User: What surface does the binder cover on this ABM domain-containing protein from Gammaproteobacteria? The binder is an 84-residue minibinder.

Target sequence: MEKSKVSIYTFELNQGVSEEQLICASAQVDALLLRIDGFMYRSLTRIDGGQWQDIMYWNSEAARVRGNRIESSPAFDAFISLIDERTVSFQSNSIVTQVYPQMEVA

Starting binder: SREEQIRFYRAALEAIEERLKTASEKDRFRLERKRNGFSAMLAEALNGDEDEELDRPILPPGFKFPSLGAGEEEVMRAAERVLQ

Structure prediction before any mutation:
């Protein structure tokens, strides 16, 4: 059985870019991700010192690679235009264990 | 058609590689992301089941694949419009 994957991007914003701008652009990227079979979860988080992490969970390596197709889209272009490309780092890890609360809240 | 998609994705990747030769630092980052995107779409088109409806990219209305032999700029303009 394929292992689930986590992708982690760490970055800083370009000078003059507000948190609100990033959040608005991120919402458009959410819409792209939700169409990808095997996409599980995304968290966009702040780190001290003005850094951000974009954390995405995939149910397989194949799903993570399928997710790369969003990177061709204009919505993704808009999102990354806010980011200082010199500060970007990426890692992808195999998930050894994971636990989720029951999601039957409705 | 799937064959038109494959031809286009390969052409887009070639055009992106050509642009990367002289790209600024900012353009390089964007182009590398585009390369990732088209690589993923190409892999899906090459490996997708023929009876799978999931291999259809979202194309803007009126989108036309560049003709065979289209120049780099024409291919890149088309590539920039995919998933609009």
């Amino acid at each position: 059985m394929e292992k689930s994957k986590v992708s982690i991007y760490t970055f800083e914003l370009n000078q003059g870019v507000s948190e609100e701008q990033l959040i608005c652009a991120s919402a458009q990227v959410d819409a792209l991700l939700l169409r990808i079979d095997g996409f599980m979860y995304r968290s966009l988080t702040r780190i001290d010192g003005g850094q951000w992490q974009d954390i995405m969970y995939w149910n397989s390596e194949a799903a993570r690679v399928r997710g790369n197709r969003i990177e061709s889209s204009p919505a993704f272009d808009a999102f990354i235009s806010l980011i200082d490309e010199r500060t970007v780092s990426f890692q992808s890890n195999s998930i050894v264990t994971q636990v989720y609360p029951q999601m039957e809240v409705a | 058609s799937r064959e038109e998609q494959i031809r286009f994705y390969r052409a887009a990747l070639e055009a992106i590689e050509e642009r990367l030769k002289t790209a600024s630092e900012k353009d390089r980052f964007r182009l590398e992301r585009k390369r990732n995107g088209f690589s993923a779409m190409l892999a899906e088109a090459l490996n997708g089941d023929e009876d799978e409806e999931l291999d259809r990219p979202i194309l803007p209305p009126g989108f036309k694949f560049p003709s065979l032999g289209a120049g780099e700029e024409e291919v890149m303009r088309a590539a920039e419009r995919v998933l609009q």

Expert: It covers a mostly helical face, where the target's charged R69, E71, D77 and E85 lie alongside nonpolar F76 and I80. The binder's second helix makes most of the contacts. Every structure and binding outcome here is computed, and none is measured.

User: The first design swaps binder E25, near the target's like-charged E85, and K34, which hydrogen-bonds to the S72 backbone and pairs with D77. Judge E25N with K34M: does predicted binding drop?

Expert: Yes, it drops, and no reliable pose emerges. Methionine can make neither of lysine's polar links, which may outweigh any relief from repulsion at position 25. The starting binder remains the current lead.

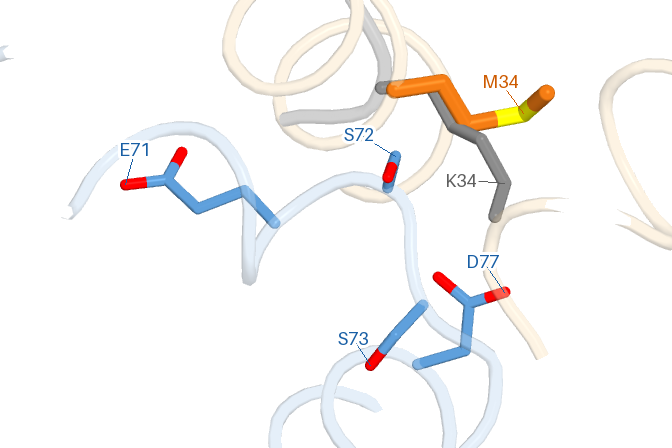
K34M overlaid on the lead's pose near target S72 and D77, with the old side chain gray, the new one orange and target residues blue. Dashes in these pictures mark polar contacts in a single prediction; the text goes by what most predictions agree on, which may be fewer bonds.

User: Next come K26A, K34D, G37V and E44K. Binder K26, K34 and E44 form salt bridges with target E85, D77 and R69, while G37 grazes N68 and its neighbors. Is this design predicted to bind worse than the lead?

Expert: Yes, it is worse, with no dependable placement. Both charge reversals would turn attraction into repulsion, and valine may crowd the gap that glycine leaves.

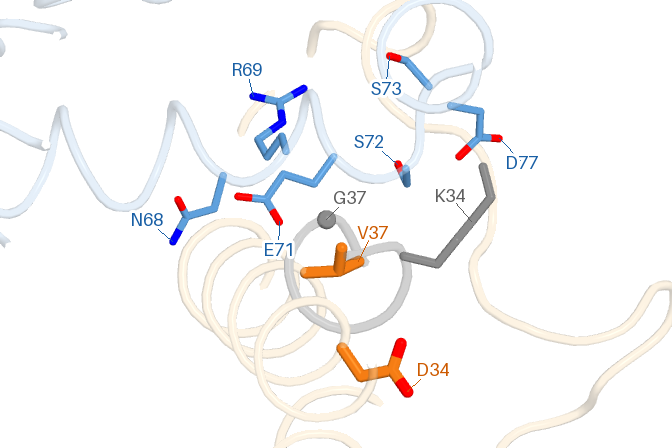
G37V and K34D beside target N68, R69, S72 and D77.

User: Binder F29 rests against target I80, E85 and V88, and A40 against N68 and R69. Is predicted binding impaired by F29Y with A40L?

Expert: Yes, impaired, and the pose is uncertain. Both swaps add bulk where the fit may already be close, though either could be responsible.

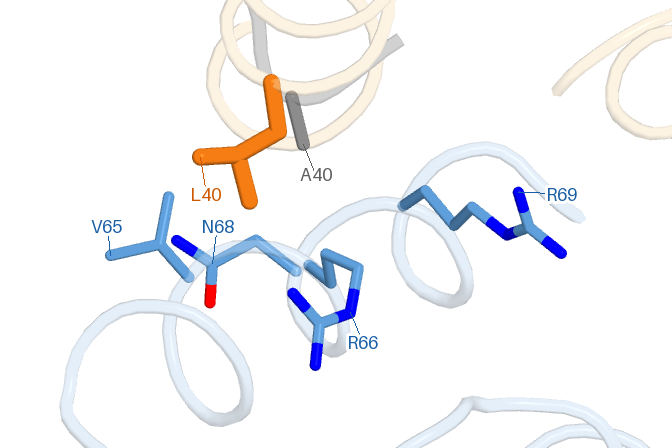
A40L overlaid on the lead's pose near target N68 and R69.

User: Judge A40G with I58L, where binder A40 meets target N68 and R69 and I58 touches R35. Does modelled binding drop?

Expert: No, it holds about steady, so neither swap is kept. The pose shifts, leaving G40 and L58 only brushing the target. Binder R33 gains a salt bridge to D77 and S39 a hydrogen bond to N68, while K26 loses its bridge to E85. Gains and losses may cancel.

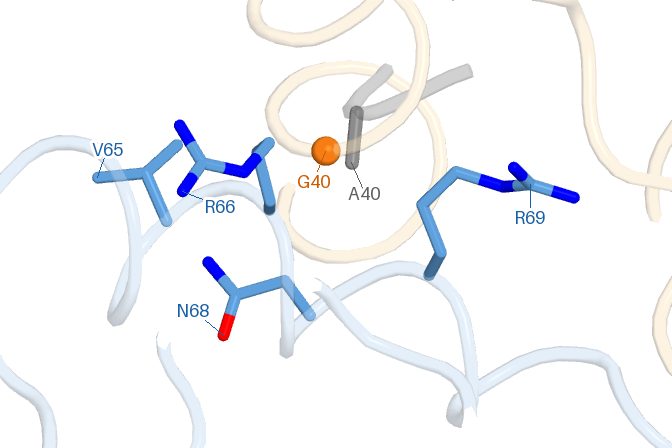
A40G beside target V65, R66, N68 and R69.

User: Binder K26 pairs with target E85, and F29 lies across I80, E85 and V88. Is the K26R, F29I design predicted to bind worse than the lead?

Expert: Yes, it is worse and lacks a trustworthy pose. Arginine keeps the charge, so I suspect the loss of the flat ring at 29, but the swaps are not separated.

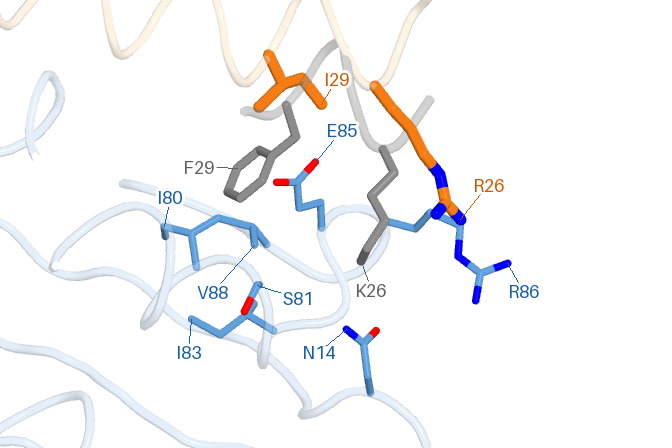
K26R and F29I near target I80, E85 and V88.

User: In the binder's third helix, L54 skims target R69 and I58 touches R35. Is predicted binding impaired by L54T with I58K?

Expert: Yes, impaired, with the placement unresolved. Both swaps remove hydrophobic character, and lysine would bring positive charge toward the target's arginines.

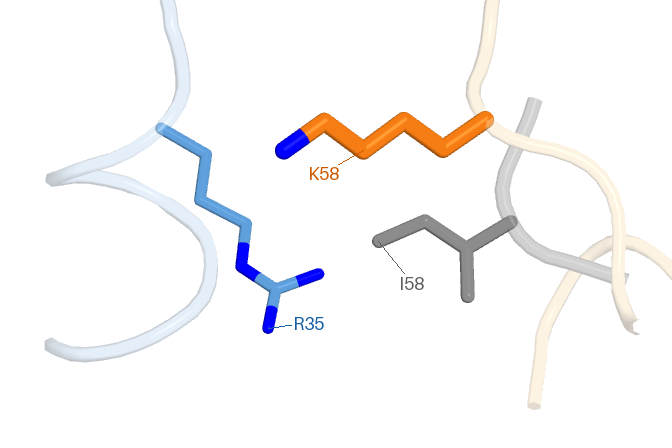
I58K beside target R35.

User: Binder R33 lies against target F76 and I80 and forms a salt bridge with E71, while I58 contacts R35. Judge R33F with I58L: does predicted binding drop?

Expert: No, it climbs sharply, and this becomes the current lead. F33 gives up the salt bridge but still touches E71, F76 and I80, and now reaches Y9. The pose shifts, settling L58 against L32, R69, I70 and S73 and bringing E53 and L54 to R35.

A phenyl ring probably suits this largely nonpolar patch better than a charge. I58L brought no net gain alongside A40G, which points toward R33F, although the swaps may work together.

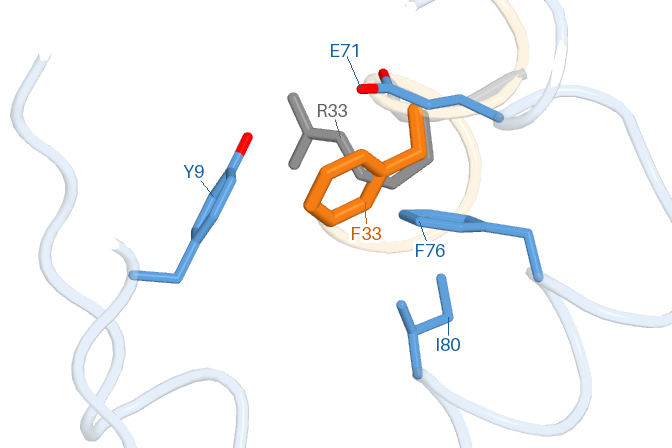
R33F among target Y9, E71, F76 and I80.

User: In this lead, binder R30 touches target I80 and N36 hydrogen-bonds to E71. Is the R30Y, N36F design predicted to bind worse?

Expert: Yes, much worse, without a credible pose. Phenylalanine cannot donate that hydrogen bond, so E71 may be left covered without a partner. Tyrosine's share is unclear.

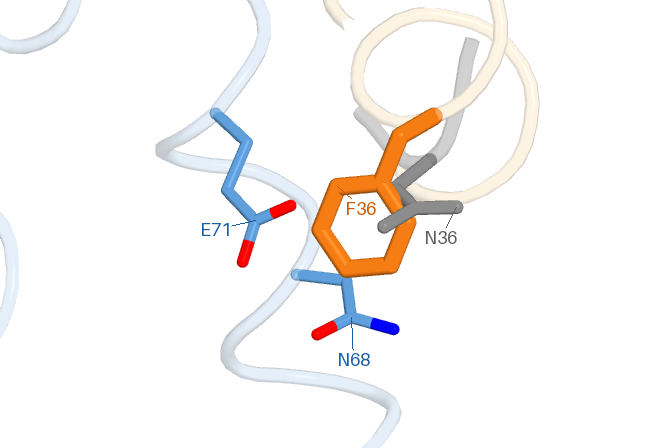
N36F overlaid on the lead's pose near target N68 and E71.

User: Now K26Y, F29I, F33I and L54Y. Binder K26 touches target E85, F29 and F33 flank I80, and L54 meets R35, I36 and R69. Is predicted binding impaired?

Expert: Yes, severely, and the docking is uncertain. Branched isoleucines probably cannot cover what the rings did, though the tyrosines may also interfere.

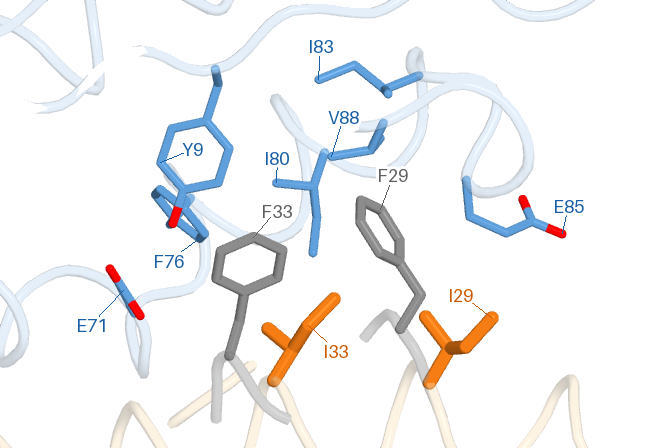
F33I and F29I overlaid on the lead's pose near target Y9, F76, I80 and V88.

User: Judge K26S, F33R, L54E and L58T. The old binder residues touch target E85, the Y9 and F76 patch, R35, and L32 and I70, respectively. Does modelled binding drop?

Expert: Yes, it drops. R33 recovers its salt bridge to E71 but loses Y9. S26 only grazes E85, E54 makes no lasting contact, and T58 keeps R69 and gains a backbone hydrogen bond to S72 while leaving L32 and I70. The new polar links apparently do not repay the lost packing.

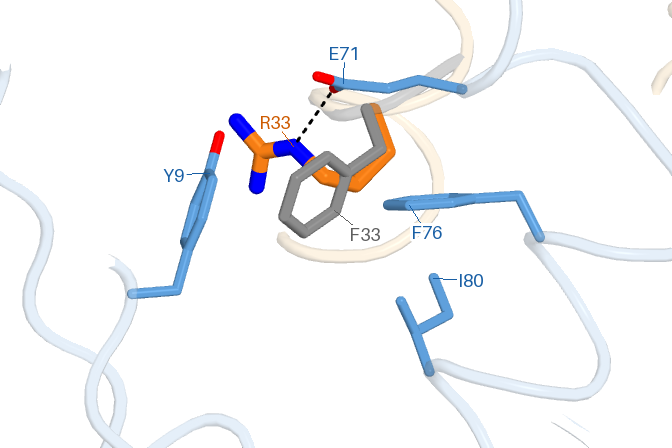
F33R among target Y9, E71, F76 and I80.

User: Binder K26 touches target E85, N36 bonds to E71, A40 faces N68 and R69, and L54 meets R35. Is the K26Y, N36H, A40W, L54E design predicted to bind worse than the lead?

Expert: Yes, far worse, with no settled pose. Tryptophan may be too large at 40, which would fit glycine being tolerated and leucine appearing in a weaker design. The other swaps could contribute too.

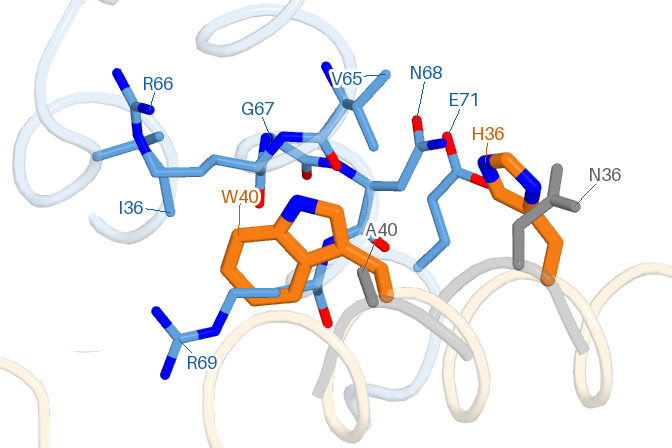
A40W and N36H overlaid on the lead's pose near target N68, R69 and E71.

User: Binder K26 rests on target E85, and P57 on L32 and R35. Is predicted binding impaired by K26L with P57I?

Expert: Yes, impaired. L26 still touches E85, but without a complementary charge, and I57 only skims L32 and R35. Binder E53 loses its backbone hydrogen bond to R35, and L54 leaves I36. Branching at 57 may unsettle this edge of the interface.

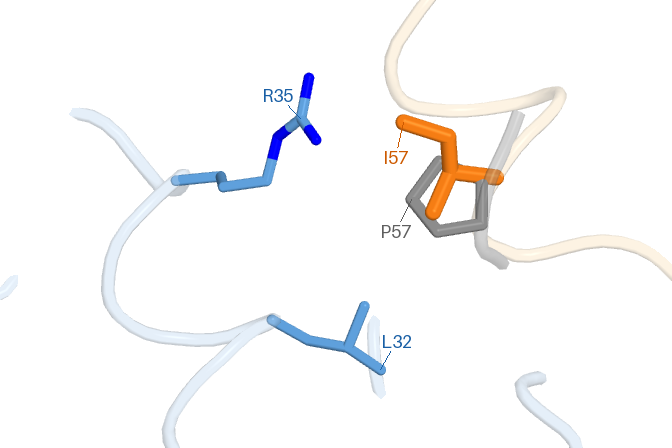
P57I beside target L32 and R35.

User: Judge E25K, F33Y, F38M and D51R. Binder F33 sits by target Y9 and F76, F38 touches S72, and E25 and D51 graze E85 and R69, respectively. Does predicted binding drop?

Expert: Yes, it drops steeply, and no pose is reliable. Tyrosine's hydroxyl may fit poorly at 33, and R51 could repel nearby arginines, but neither is tested alone.

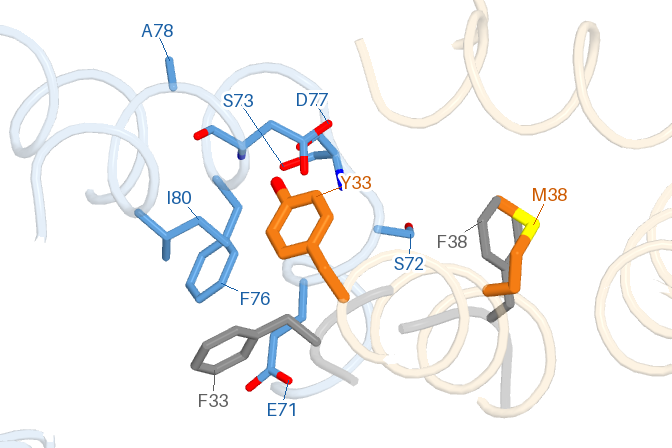
F33Y and F38M overlaid on the lead's pose near target S72, F76 and I80.

User: Next are K26N, K34N, D51W and L58S. Binder K26 meets target E85, K34 links S72 and D77, D51 brushes R69, and L58 contacts L32 and I70. Is this predicted to bind worse than the lead?

Expert: Yes, much worse, with its position in doubt. Asparagine cannot keep the salt bridge to D77, and serine offers little to L32 and I70, so separate anchors probably weaken together.

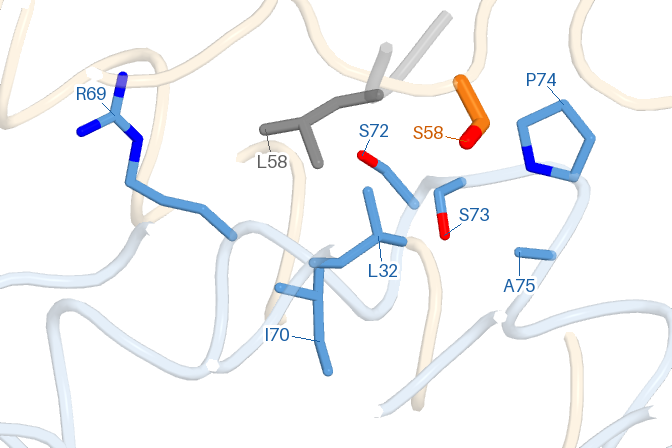
L58S overlaid on the lead's pose near target L32, R69 and I70.

User: Binder E25 and L59 lightly touch target E85 and P74, F33 contacts Y9 and F76, and E53 has a backbone hydrogen bond to R35. Is modelled binding impaired by E25R, F33K, E53H and L59Y?

Expert: Yes, greatly, and there is no convincing pose. Lysine would put a charge in a mostly nonpolar patch. Arginine there did allow a pose, however, so charge alone is not the explanation.

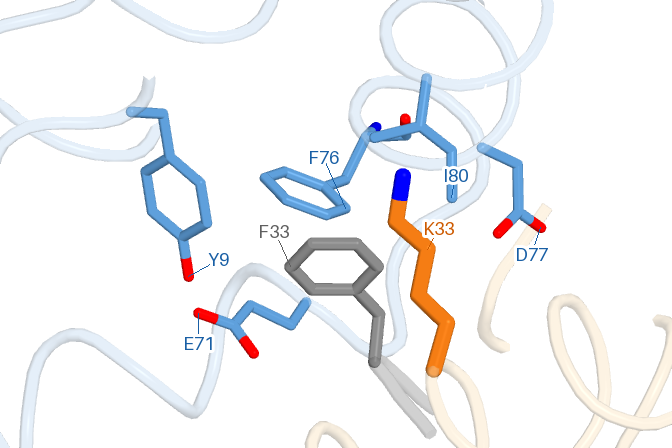
F33K overlaid on the lead's pose near target Y9, E71, F76 and I80.

User: Judge K26F, F38I, L54M and L58E. The old binder residues contact target E85, S72, R35, and L32 and I70, respectively. Does predicted binding drop?

Expert: Yes, it drops a long way, leaving the placement unclear. A glutamate against L32 and I70 would be costly to strip of water, which is one plausible cause among these swaps.

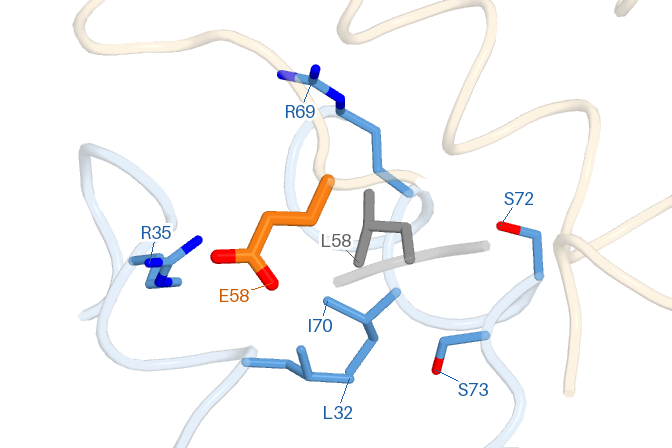
L58E overlaid on the lead's pose near target L32, R69 and I70.

User: Consider F33V, K34N, N36R and P60W. Binder F33 touches target Y9 and F76, K34 pairs with D77, N36 bonds to E71, and P60 grazes P74. Is this design predicted to bind worse than the lead?

Expert: Yes, far worse, with no firm pose. Valine probably leaves a gap at 33, while the neighboring swaps disturb the polar links around it.

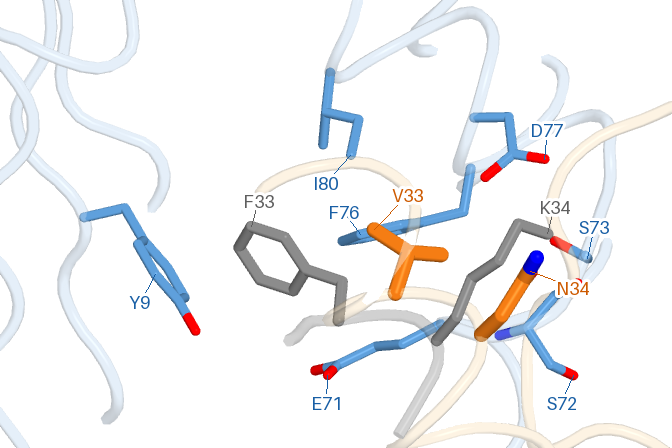
F33V and K34N overlaid on the lead's pose near target Y9, S72, F76 and D77.

User: Binder A12 and L46 have no lasting target contact, D55 forms a salt bridge with target R69, and P57 touches L32 and R35. Is predicted binding impaired by A12Q, L46E, D55L and P57M?

Expert: Not at all; it's enhanced, and all these swaps are kept. M57 lies against A31 and L32, while Q12, E46 and L55 make no steady contact. Binder D51 gains a salt bridge to R35, E53 trades its backbone bond for packing there, and L54 reaches L32. Some contacts with R69 and I70 are lost.

Flexible, unbranched methionine may fit this spot better than proline or isoleucine, but no swap can take the credit alone.

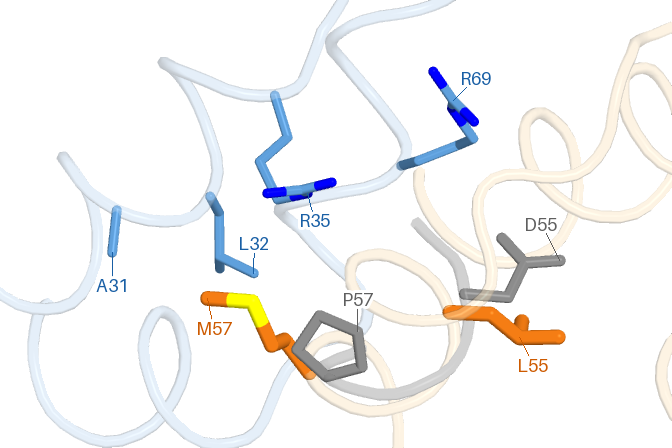
P57M and D55L near target A31, L32, R35 and R69.

User: Which design is best overall?

Expert: That one, carrying A12Q, R33F, L46E, D55L, P57M and I58L. It is predicted to bind far better than the starting binder, with a confidently modelled interface.

Final sequence: SREEQIRFYRAQLEAIEERLKTASEKDRFRLEFKRNGFSAMLAEAENGDEDEELLRMLLPPGFKFPSLGAGEEEVMRAAERVLQ

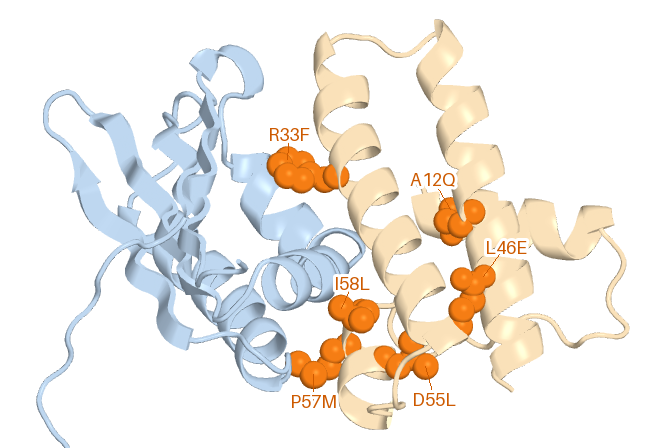
The final complex, with the target pale blue, the binder pale orange and side chains that differ from the start as orange spheres.

User: What does this target want from a binder?

Expert: The predictions favor phenylalanines at binder 29 and 33, covering target Y9, F76, I80 and V88. Around them, they favor K34 linking to S72 and D77, N36 bonding to E71, K26 beside E85, and a small residue at 40 against N68 and R69. Along the third helix, they favor nonpolar L54, M57 and L58 toward target A31, L32 and R69, with acidic D51 nearby to meet R35.

Because the swaps come in groups, individual preferences remain inferences. The predictions argue against replacing either ring, removing the positive charge at 34, adding bulk at 36 or 40, and putting polar or charged side chains at 54 and 58.